Nanobody designs against a bacterial corrinoid adenosyltransferase

Target sequence: MAIYTRTGDKGETSLFGGKRISKSSFQVEAYGSVDELTSFLGLVAAKIKKHNFNLLEIQKDLYKIMAFLAGAKTDLSFLENKVKNVENEIDRMDKKLPKLTKFILPGGTELSSWFHILRITCRRSERSTVRFFSSNSTIQQYNNITILKYLNRLSDLFFTLARFHNKRKDVLA

Starting nanobody (the binder), numbered sequentially along its chain: EVQLVESGGGVVQPGGSLRLSCVASRINFSRVYLAWYRQTPGNQRDWLATIDSDGYIFYADSVKGRFTVSRDNAKNTVYLQMNSLRPEDTALYYCRDFLNDYWGQGTLVTVSS

The two are predicted to dock like this:
Amino acid sequence: MAIYTRTGDKGETSLFGGKRISKSSFQVEAYGSVDELTSFLGLVAAKIKKHNFNLLEIQKDLYKIMAFLAGAKTDLSFLENKVKNVENEIDRMDKKLPKLTKFILPGGTELSSWFHILRITCRRSERSTVRFFSSNSTIQQYNNITILKYLNRLSDLFFTLARFHNKRKDVLA
Amino acid sequence: EVQLVESGGGVVQPGGSLRLSCVASRINFSRVYLAWYRQTPGNQRDWLATIDSDGYIFYADSVKGRFTVSRDNAKNTVYLQMNSLRPEDTALYYCRDFLNDYWGQGTLVTVSS
Repeated sequence: MAIYTRTGDKGETSLFGGKRISKSSFQVEAYGSVDELTSFLGLVAAKIKKHNFNLLEIQKDLYKIMAFLAGAKTDLSFLENKVKNVENEIDRMDKKLPKLTKFILPGGTELSSWFHILRITCRRSERSTVRFFSSNSTIQQYNNITILKYLNRLSDLFFTLARFHNKRKDVLA
Repeated sequence: EVQLVESGGGVVQPGGSLRLSCVASRINFSRVYLAWYRQTPGNQRDWLATIDSDGYIFYADSVKGRFTVSRDNAKNTVYLQMNSLRPEDTALYYCRDFLNDYWGQGTLVTVSS
């Protein structure tokens, strides 16, 4: 079988379960943005030889979210505890960082800059996912709310990690 | 607790305009996703538009070009400007806080000749 197929040539792509939809659909945009986020997270994880927070576990969690967005029937009840864990980690790091009273520029060390890229990519994933959920359901399902809370808090984690890996020296605007 | 209060509904003629307001309280307005929906009797609520935490706005195709969303952070308010109104726009209009799954009580818009 060829690596490529002709089925995508009409601007369609396949989803979990073989169903075909337009590549411009809000669903494809949401799932694709999470896919992009996981790819950048993989790059950052490869650059960190040793760290206190498990970026691989975040990547695994995002993969399950991606499967759900693509139409898989996935149990995402575990995400509520993950949100709490992310919040606890943010709080722990915030206690060790200078109080932020001014806008900061994304940058400094290379690693800090990559965490800022993760932050903005995560925020775009959140926006795309909100757009998808808005257009496809009048009833907010438990998984939908939990996914949005997770992505929202994850972008805050990446902001905090960017500051933390800038040796606690913010680049002021 | 979170409160969303819609206002500005009323009766207008076809082709007319109306501006709805949604005032949010006890919400971090800089971290909220607010959406407008409408509902006709016997039907599900239809999504119209969402404004995200960064101020980006998404519209349903059915209202794109006729409806405009804006926000005023100082007043914790999101607006829905409705132009070129049609009888099929007659509905109960709701504001929704996505992350906390709160809905306002709605404001009625009637478009009739």

All structures and effects on binding described here were computed predictions, not measurements.

1. Status of Y56D: predicted affinity was retained from the parent sequence, here the starting design. Neither tyrosine nor aspartate at this CDR2 position held a lasting contact with the target, which probably explained why the added charge mattered little. The substitution was not kept.

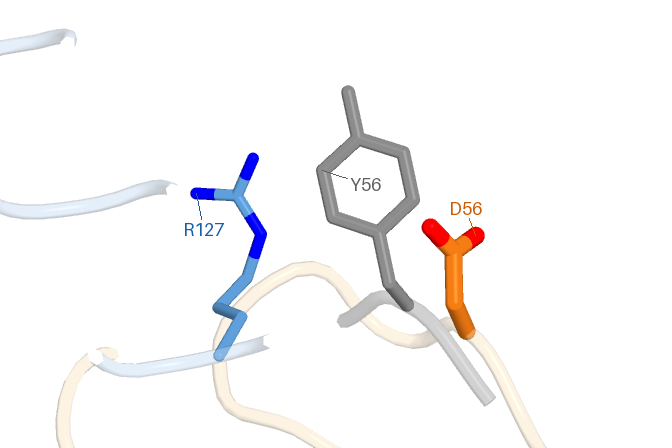
Y56D is shown with target Arg127, with the old side chain in gray, the new one in orange and target residues in blue. Throughout, dashed lines are the polar contacts of just the one model drawn; a bond that most other predictions lack is treated as absent in the text.

2. S53H was predicted to weaken binding and was dropped. The binder's Ser53, in CDR2, had only grazed target Arg123, and the mutant could not be placed reliably on the target. A histidine ring may have been too large for that spot.

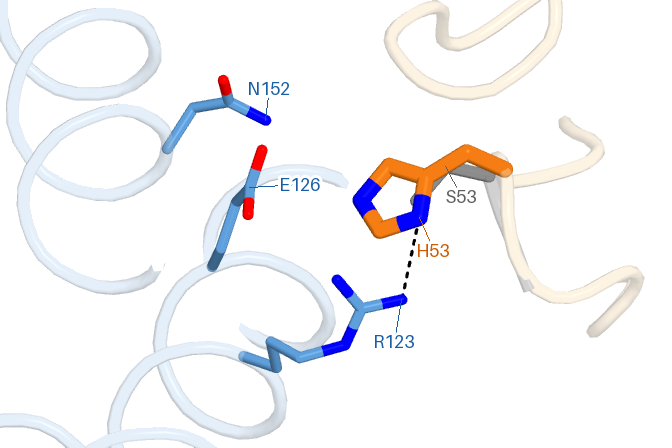
S53H is shown with target Arg123, Glu126 and Asn152.

3. D101F seemed to diminish predicted affinity and was set aside. The binder's Asp101, in CDR3, had rested against target Ile145. Phenylalanine might have suited that hydrophobic neighbor, but the mutant's placement was uncertain, perhaps because the ring did not fit.

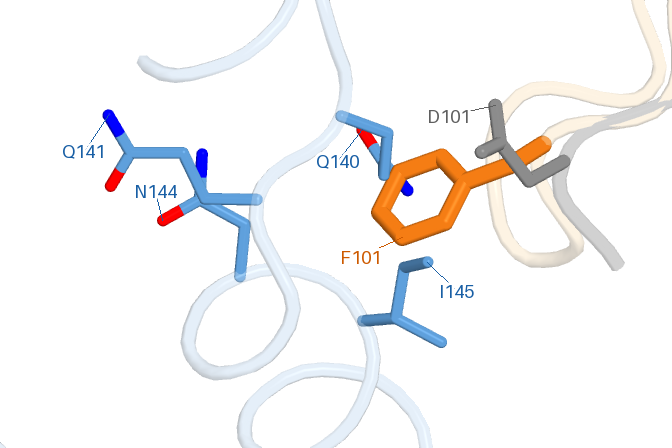
D101F is laid onto the parent's pose, with target Gln140, Gln141, Asn144 and Ile145.

4. Status of Y33L: predicted affinity fell far below that of the parent sequence, which stayed in place. The binder's Tyr33, in CDR1, had hydrogen-bonded to target Glu126 and lain against both Glu126 and Val130. The leucine mutant had no dependable binding mode, plausibly because leucine offered neither a flat ring nor a hydrogen-bond donor.

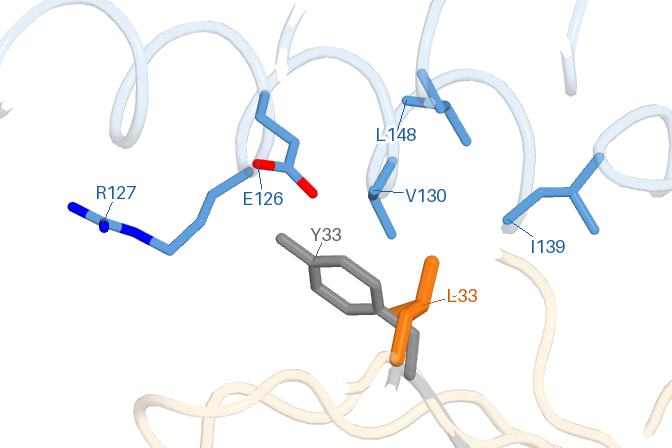
Y33L is shown with target Glu126, Arg127, Val130, Ile139 and Leu148.

5. Y33H with R96F greatly improved predicted binding, and this mutant became the parent sequence. The binder's His33 preserved the hydrogen bond to target Glu126 and the packing against Glu126 and Val130, consistent with a need for a polar ring. In CDR3, Phe96 gave up the arginine's hydrogen bond to target Gln140 without forming a stable replacement. These contacts did not explain the gain, and neither substitution was tested alone.

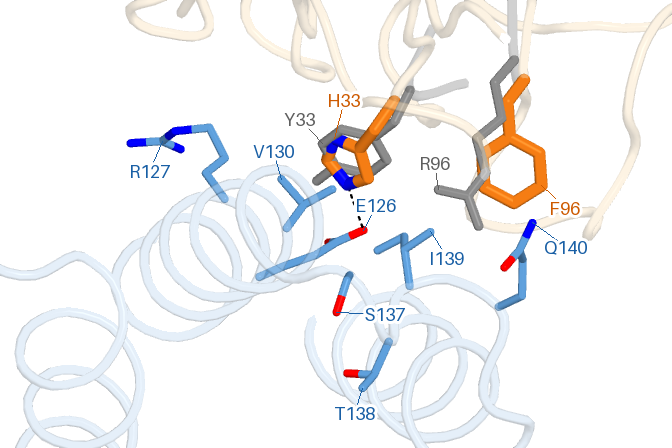
Y33H and R96F are shown with target residues including Glu126, Val130, Ile139 and Gln140.

6. D52N seemed to diminish predicted affinity sharply and was not kept. The binder's Asp52, in CDR2, had formed a salt bridge with target Arg127. Asparagine, similar in shape but neutral, still lay against the arginine without the ion pair, suggesting that the negative charge mattered.

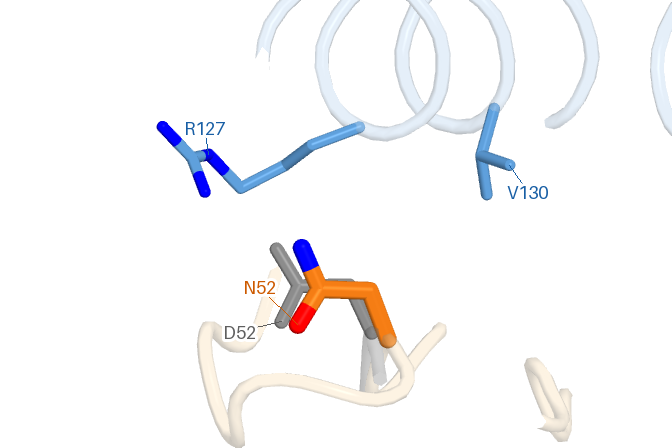
D52N is shown with target Arg127 and Val130.

7. Status of D54S: predicted affinity improved over the parent sequence, and the substitution was carried forward. The binder's Asp54, in CDR2, had formed salt bridges with target Arg123 and Arg127, whereas serine only rested against Arg127. The lost bridges did not account for a gain, although exposed ion pairs often contribute little once the cost of shedding water is paid.

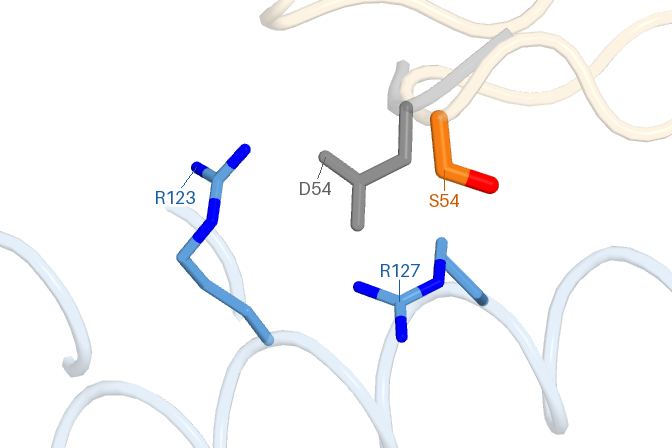
D54S is shown with target Arg123 and Arg127.

8. Y56P with D101F was predicted to weaken binding greatly, and both were discarded. The binder's Tyr56 had brushed target Arg131 and its Asp101 had touched Ile145, but the mutant had no reliable placement. D101F had already been unfavorable in an earlier parent. Proline may also have strained CDR2, though its share could not be separated.

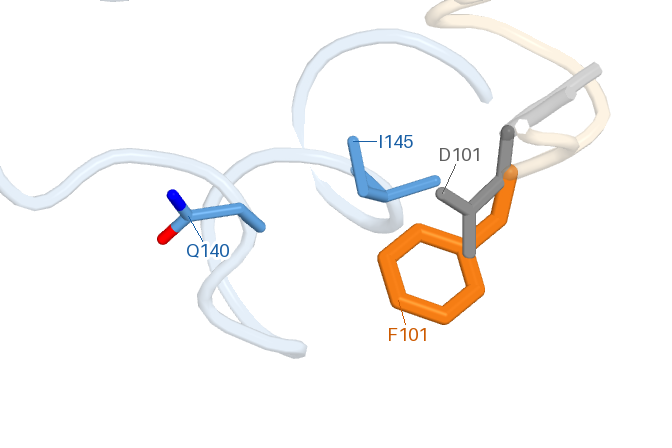
D101F is shown with target Gln140 and Ile145.

9. Y56F seemed to leave predicted affinity intact and was not adopted. Removing the hydroxyl ended the binder's marginal contact with target Arg131. Elsewhere, binder Ser54 gained a hydrogen bond to target Arg127, while framework Tyr37 lost contact with target Ile139. Position 56 again appeared peripheral.

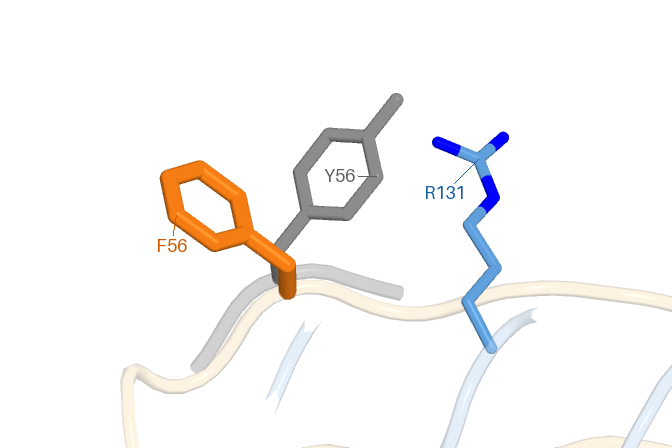
Y56F is shown with target Arg131.

10. Status of L99R: predicted affinity was greatly diminished, so the parent sequence remained. The binder's Leu99, in CDR3, had nestled against target Leu148 and Asn152, and the arginine mutant could not be docked with confidence. A long, positive side chain probably suited neither the hydrophobic contact nor the nearby target Lys149 and Arg153.

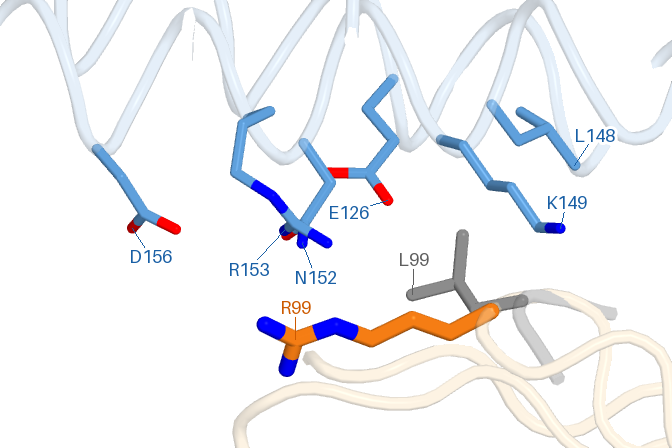
L99R is shown with target Glu126, Leu148, Lys149, Asn152, Arg153 and Asp156.

11. S54Y with D101E weakened predicted binding, and neither was kept. The binder's Tyr54 lay against target Arg127 as serine had, while Glu101 maintained contact with target Ile145 and added a salt bridge to Lys149. The contacts did not explain the loss, and either larger side chain could have been responsible.

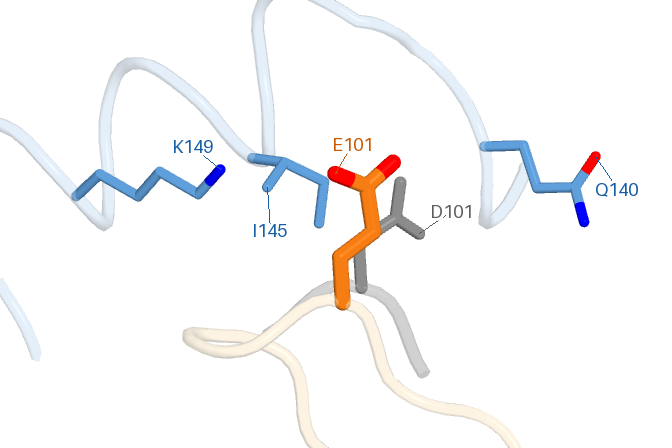
D101E is shown with target Gln140, Ile145 and Lys149.

12. Y56F with F58P seemed to diminish predicted affinity, and the pair was dropped. In the binder's CDR2, Phe56 now leaned on target Arg131. Phe58 had covered target Arg131 and Ser134, whereas proline touched Arg131 and Phe26. Since Y56F alone had been neutral in this parent, the likelier cause was F58P, which removed a broad ring and constrained the backbone.

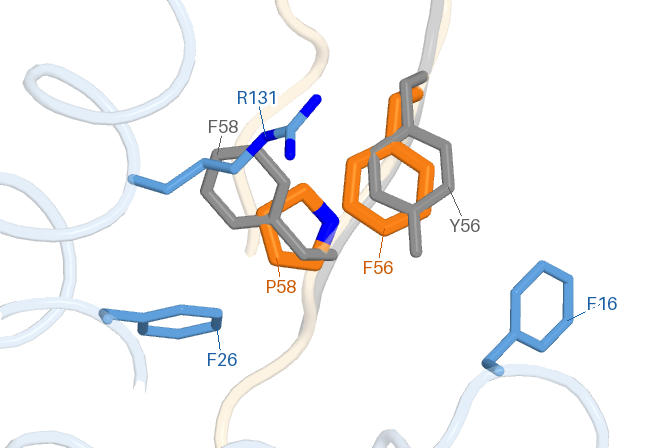
F58P and Y56F are shown with target Phe16, Phe26 and Arg131, with the old binder laid onto the new pose.

13. Status of L99I: predicted affinity improved, and this mutant became the parent sequence. Isoleucine kept the leucine's contacts with target Leu148 and Asn152, and binder Arg31 gained a hydrogen bond to target Ser155. Branching closer to the backbone may have refined the fit while preserving the hydrophobic character that arginine had lacked.

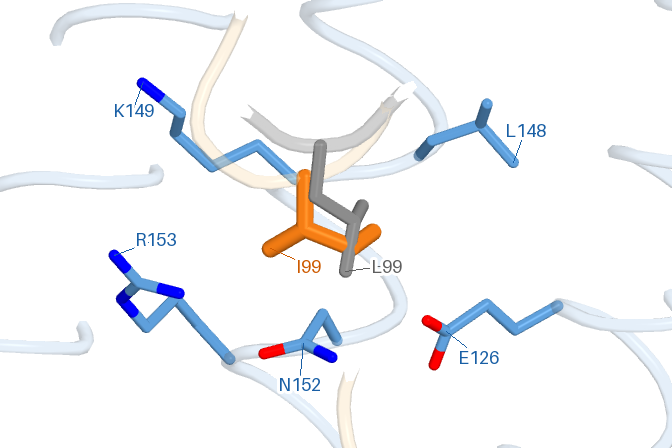
L99I is shown with target Glu126, Leu148, Lys149, Asn152 and Arg153.

14. R31P with S53G was predicted to weaken binding severely and was not retained. Despite lying against the like-charged target Arg123, the binder's Arg31, in CDR1, had hydrogen-bonded to Asn152 and Ser155 and formed a salt bridge with Asp156. Binder Ser53 had only skimmed target Arg123 and Arg127. No trustworthy complex emerged for the mutant. Losing the Arg31 network was a plausible cause, but the substitutions were not separated.

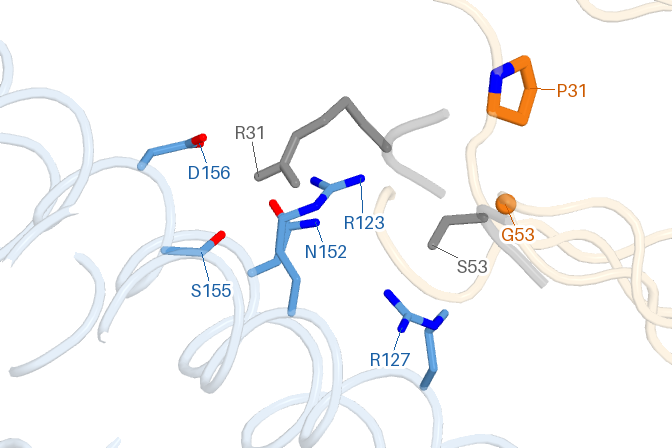
R31P and S53G are laid onto the parent's pose, with target Arg123, Arg127, Asn152, Ser155 and Asp156.

15. D52Y seemed to diminish predicted affinity greatly and was discarded. In this parent, binder Asp52 sat against target Arg127, though no longer in a clear salt bridge. The tyrosine mutant's position on the target was unresolved. Like asparagine, tyrosine removed a negative charge beside the arginine, and it may also have crowded the site.

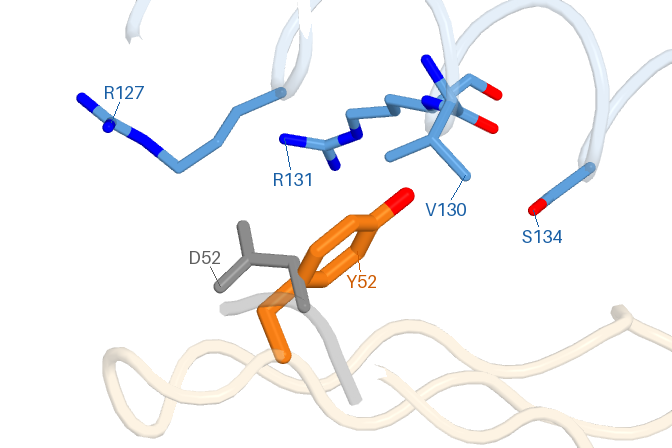
D52Y is laid onto the parent's pose, with target Arg127, Val130, Arg131 and Ser134.

16. Status of S30T with F98L: predicted affinity dropped far below that of the parent sequence, and neither was kept. In CDR1, Thr30 preserved the backbone hydrogen bond to target Arg123. In CDR3, Phe98 had spanned target Val130, Ile139 and Leu148, but leucine reached only Ile139. The binder shifted, with framework Trp47 moving from target Ser135 to Ser137 and Ile139, and Arg31 losing a hydrogen bond to target Asn152. The missing ring was the likelier cause, though F98L was not tested alone.

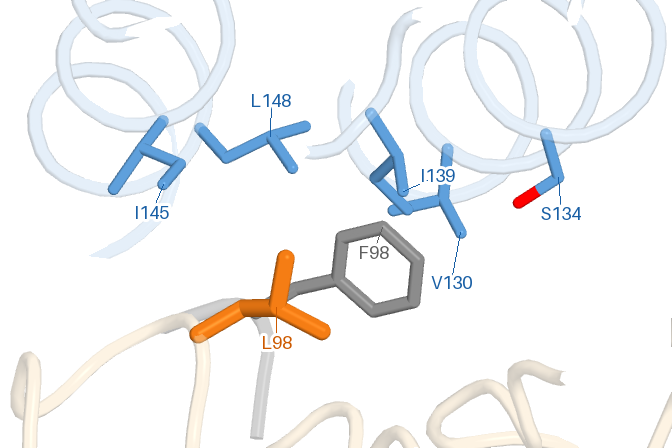
F98L is shown with target Val130, Ser134, Ile139, Ile145 and Leu148.

17. Y56D with D101G had essentially no effect on predicted binding, and the parent sequence was retained. Binder Asp56 lost the faint contact with target Arg131, and Gly101 only grazed target Ile145. Binder Phe98 gained contact with target Ser134, while Ser30, Arg31 and His33 each lost an interaction. The side chain at position 101 therefore appeared dispensable, at least in this pairing.

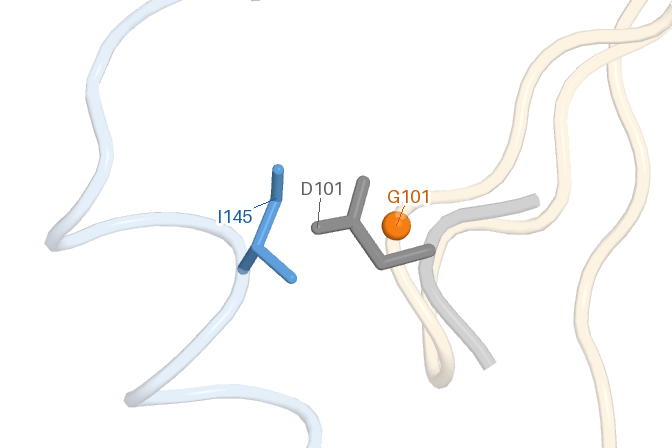
D101G is shown with target Ile145.

The best design carried Y33H, D54S, R96F and L99I. It was predicted to bind far better than the starting nanobody, with a confidently modelled interface.

Final sequence: EVQLVESGGGVVQPGGSLRLSCVASRINFSRVHLAWYRQTPGNQRDWLATIDSSGYIFYADSVKGRFTVSRDNAKNTVYLQMNSLRPEDTALYYCFDFINDYWGQGTLVTVSS

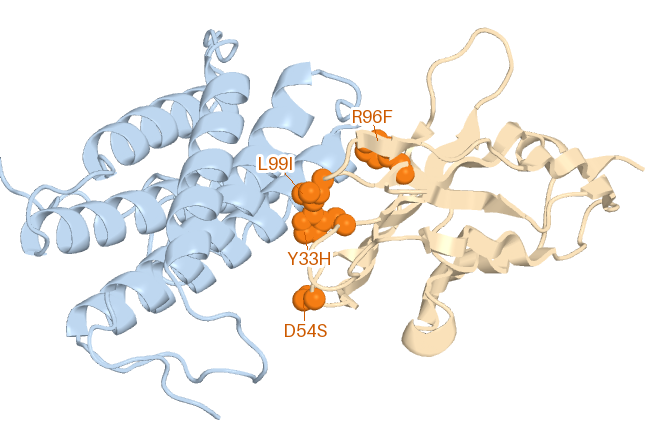
The final complex is shown with the target in pale blue, the binder in pale orange and the side chains that differ from the start as orange spheres.

Against this largely helical site, the predictions favored a hydrophobic CDR3 bordered by specific polar contacts. Binder Phe98 covered target Val130, Ile139 and Leu148, Ile99 met Leu148 and Asn152, and Phe96 ultimately lay against Ile145. The clearest polar preferences were a hydrogen-bonding ring at binder position 33 for target Glu126, and aspartate at 52 beside target Arg127. Binder Arg31 appeared worth preserving for target Asn152, Ser155 and Asp156, as did Phe58 for Arg131. Binder Tyr37, Trp47 and Thr50 also contacted the target but were never varied.

At the binder's edges, the predictions favored serine over aspartate at 54 and tolerated aspartate or phenylalanine at 56. They disfavored leucine at 33, asparagine or tyrosine at 52, histidine at 53, arginine at 99 and phenylalanine at 101. Mutants with proline at 31, 56 or 58, or leucine at 98, also fared worse, though each carried a second substitution. Salt bridges alone were a poor guide to predicted affinity, since one mutant improved while losing them and another declined while gaining one.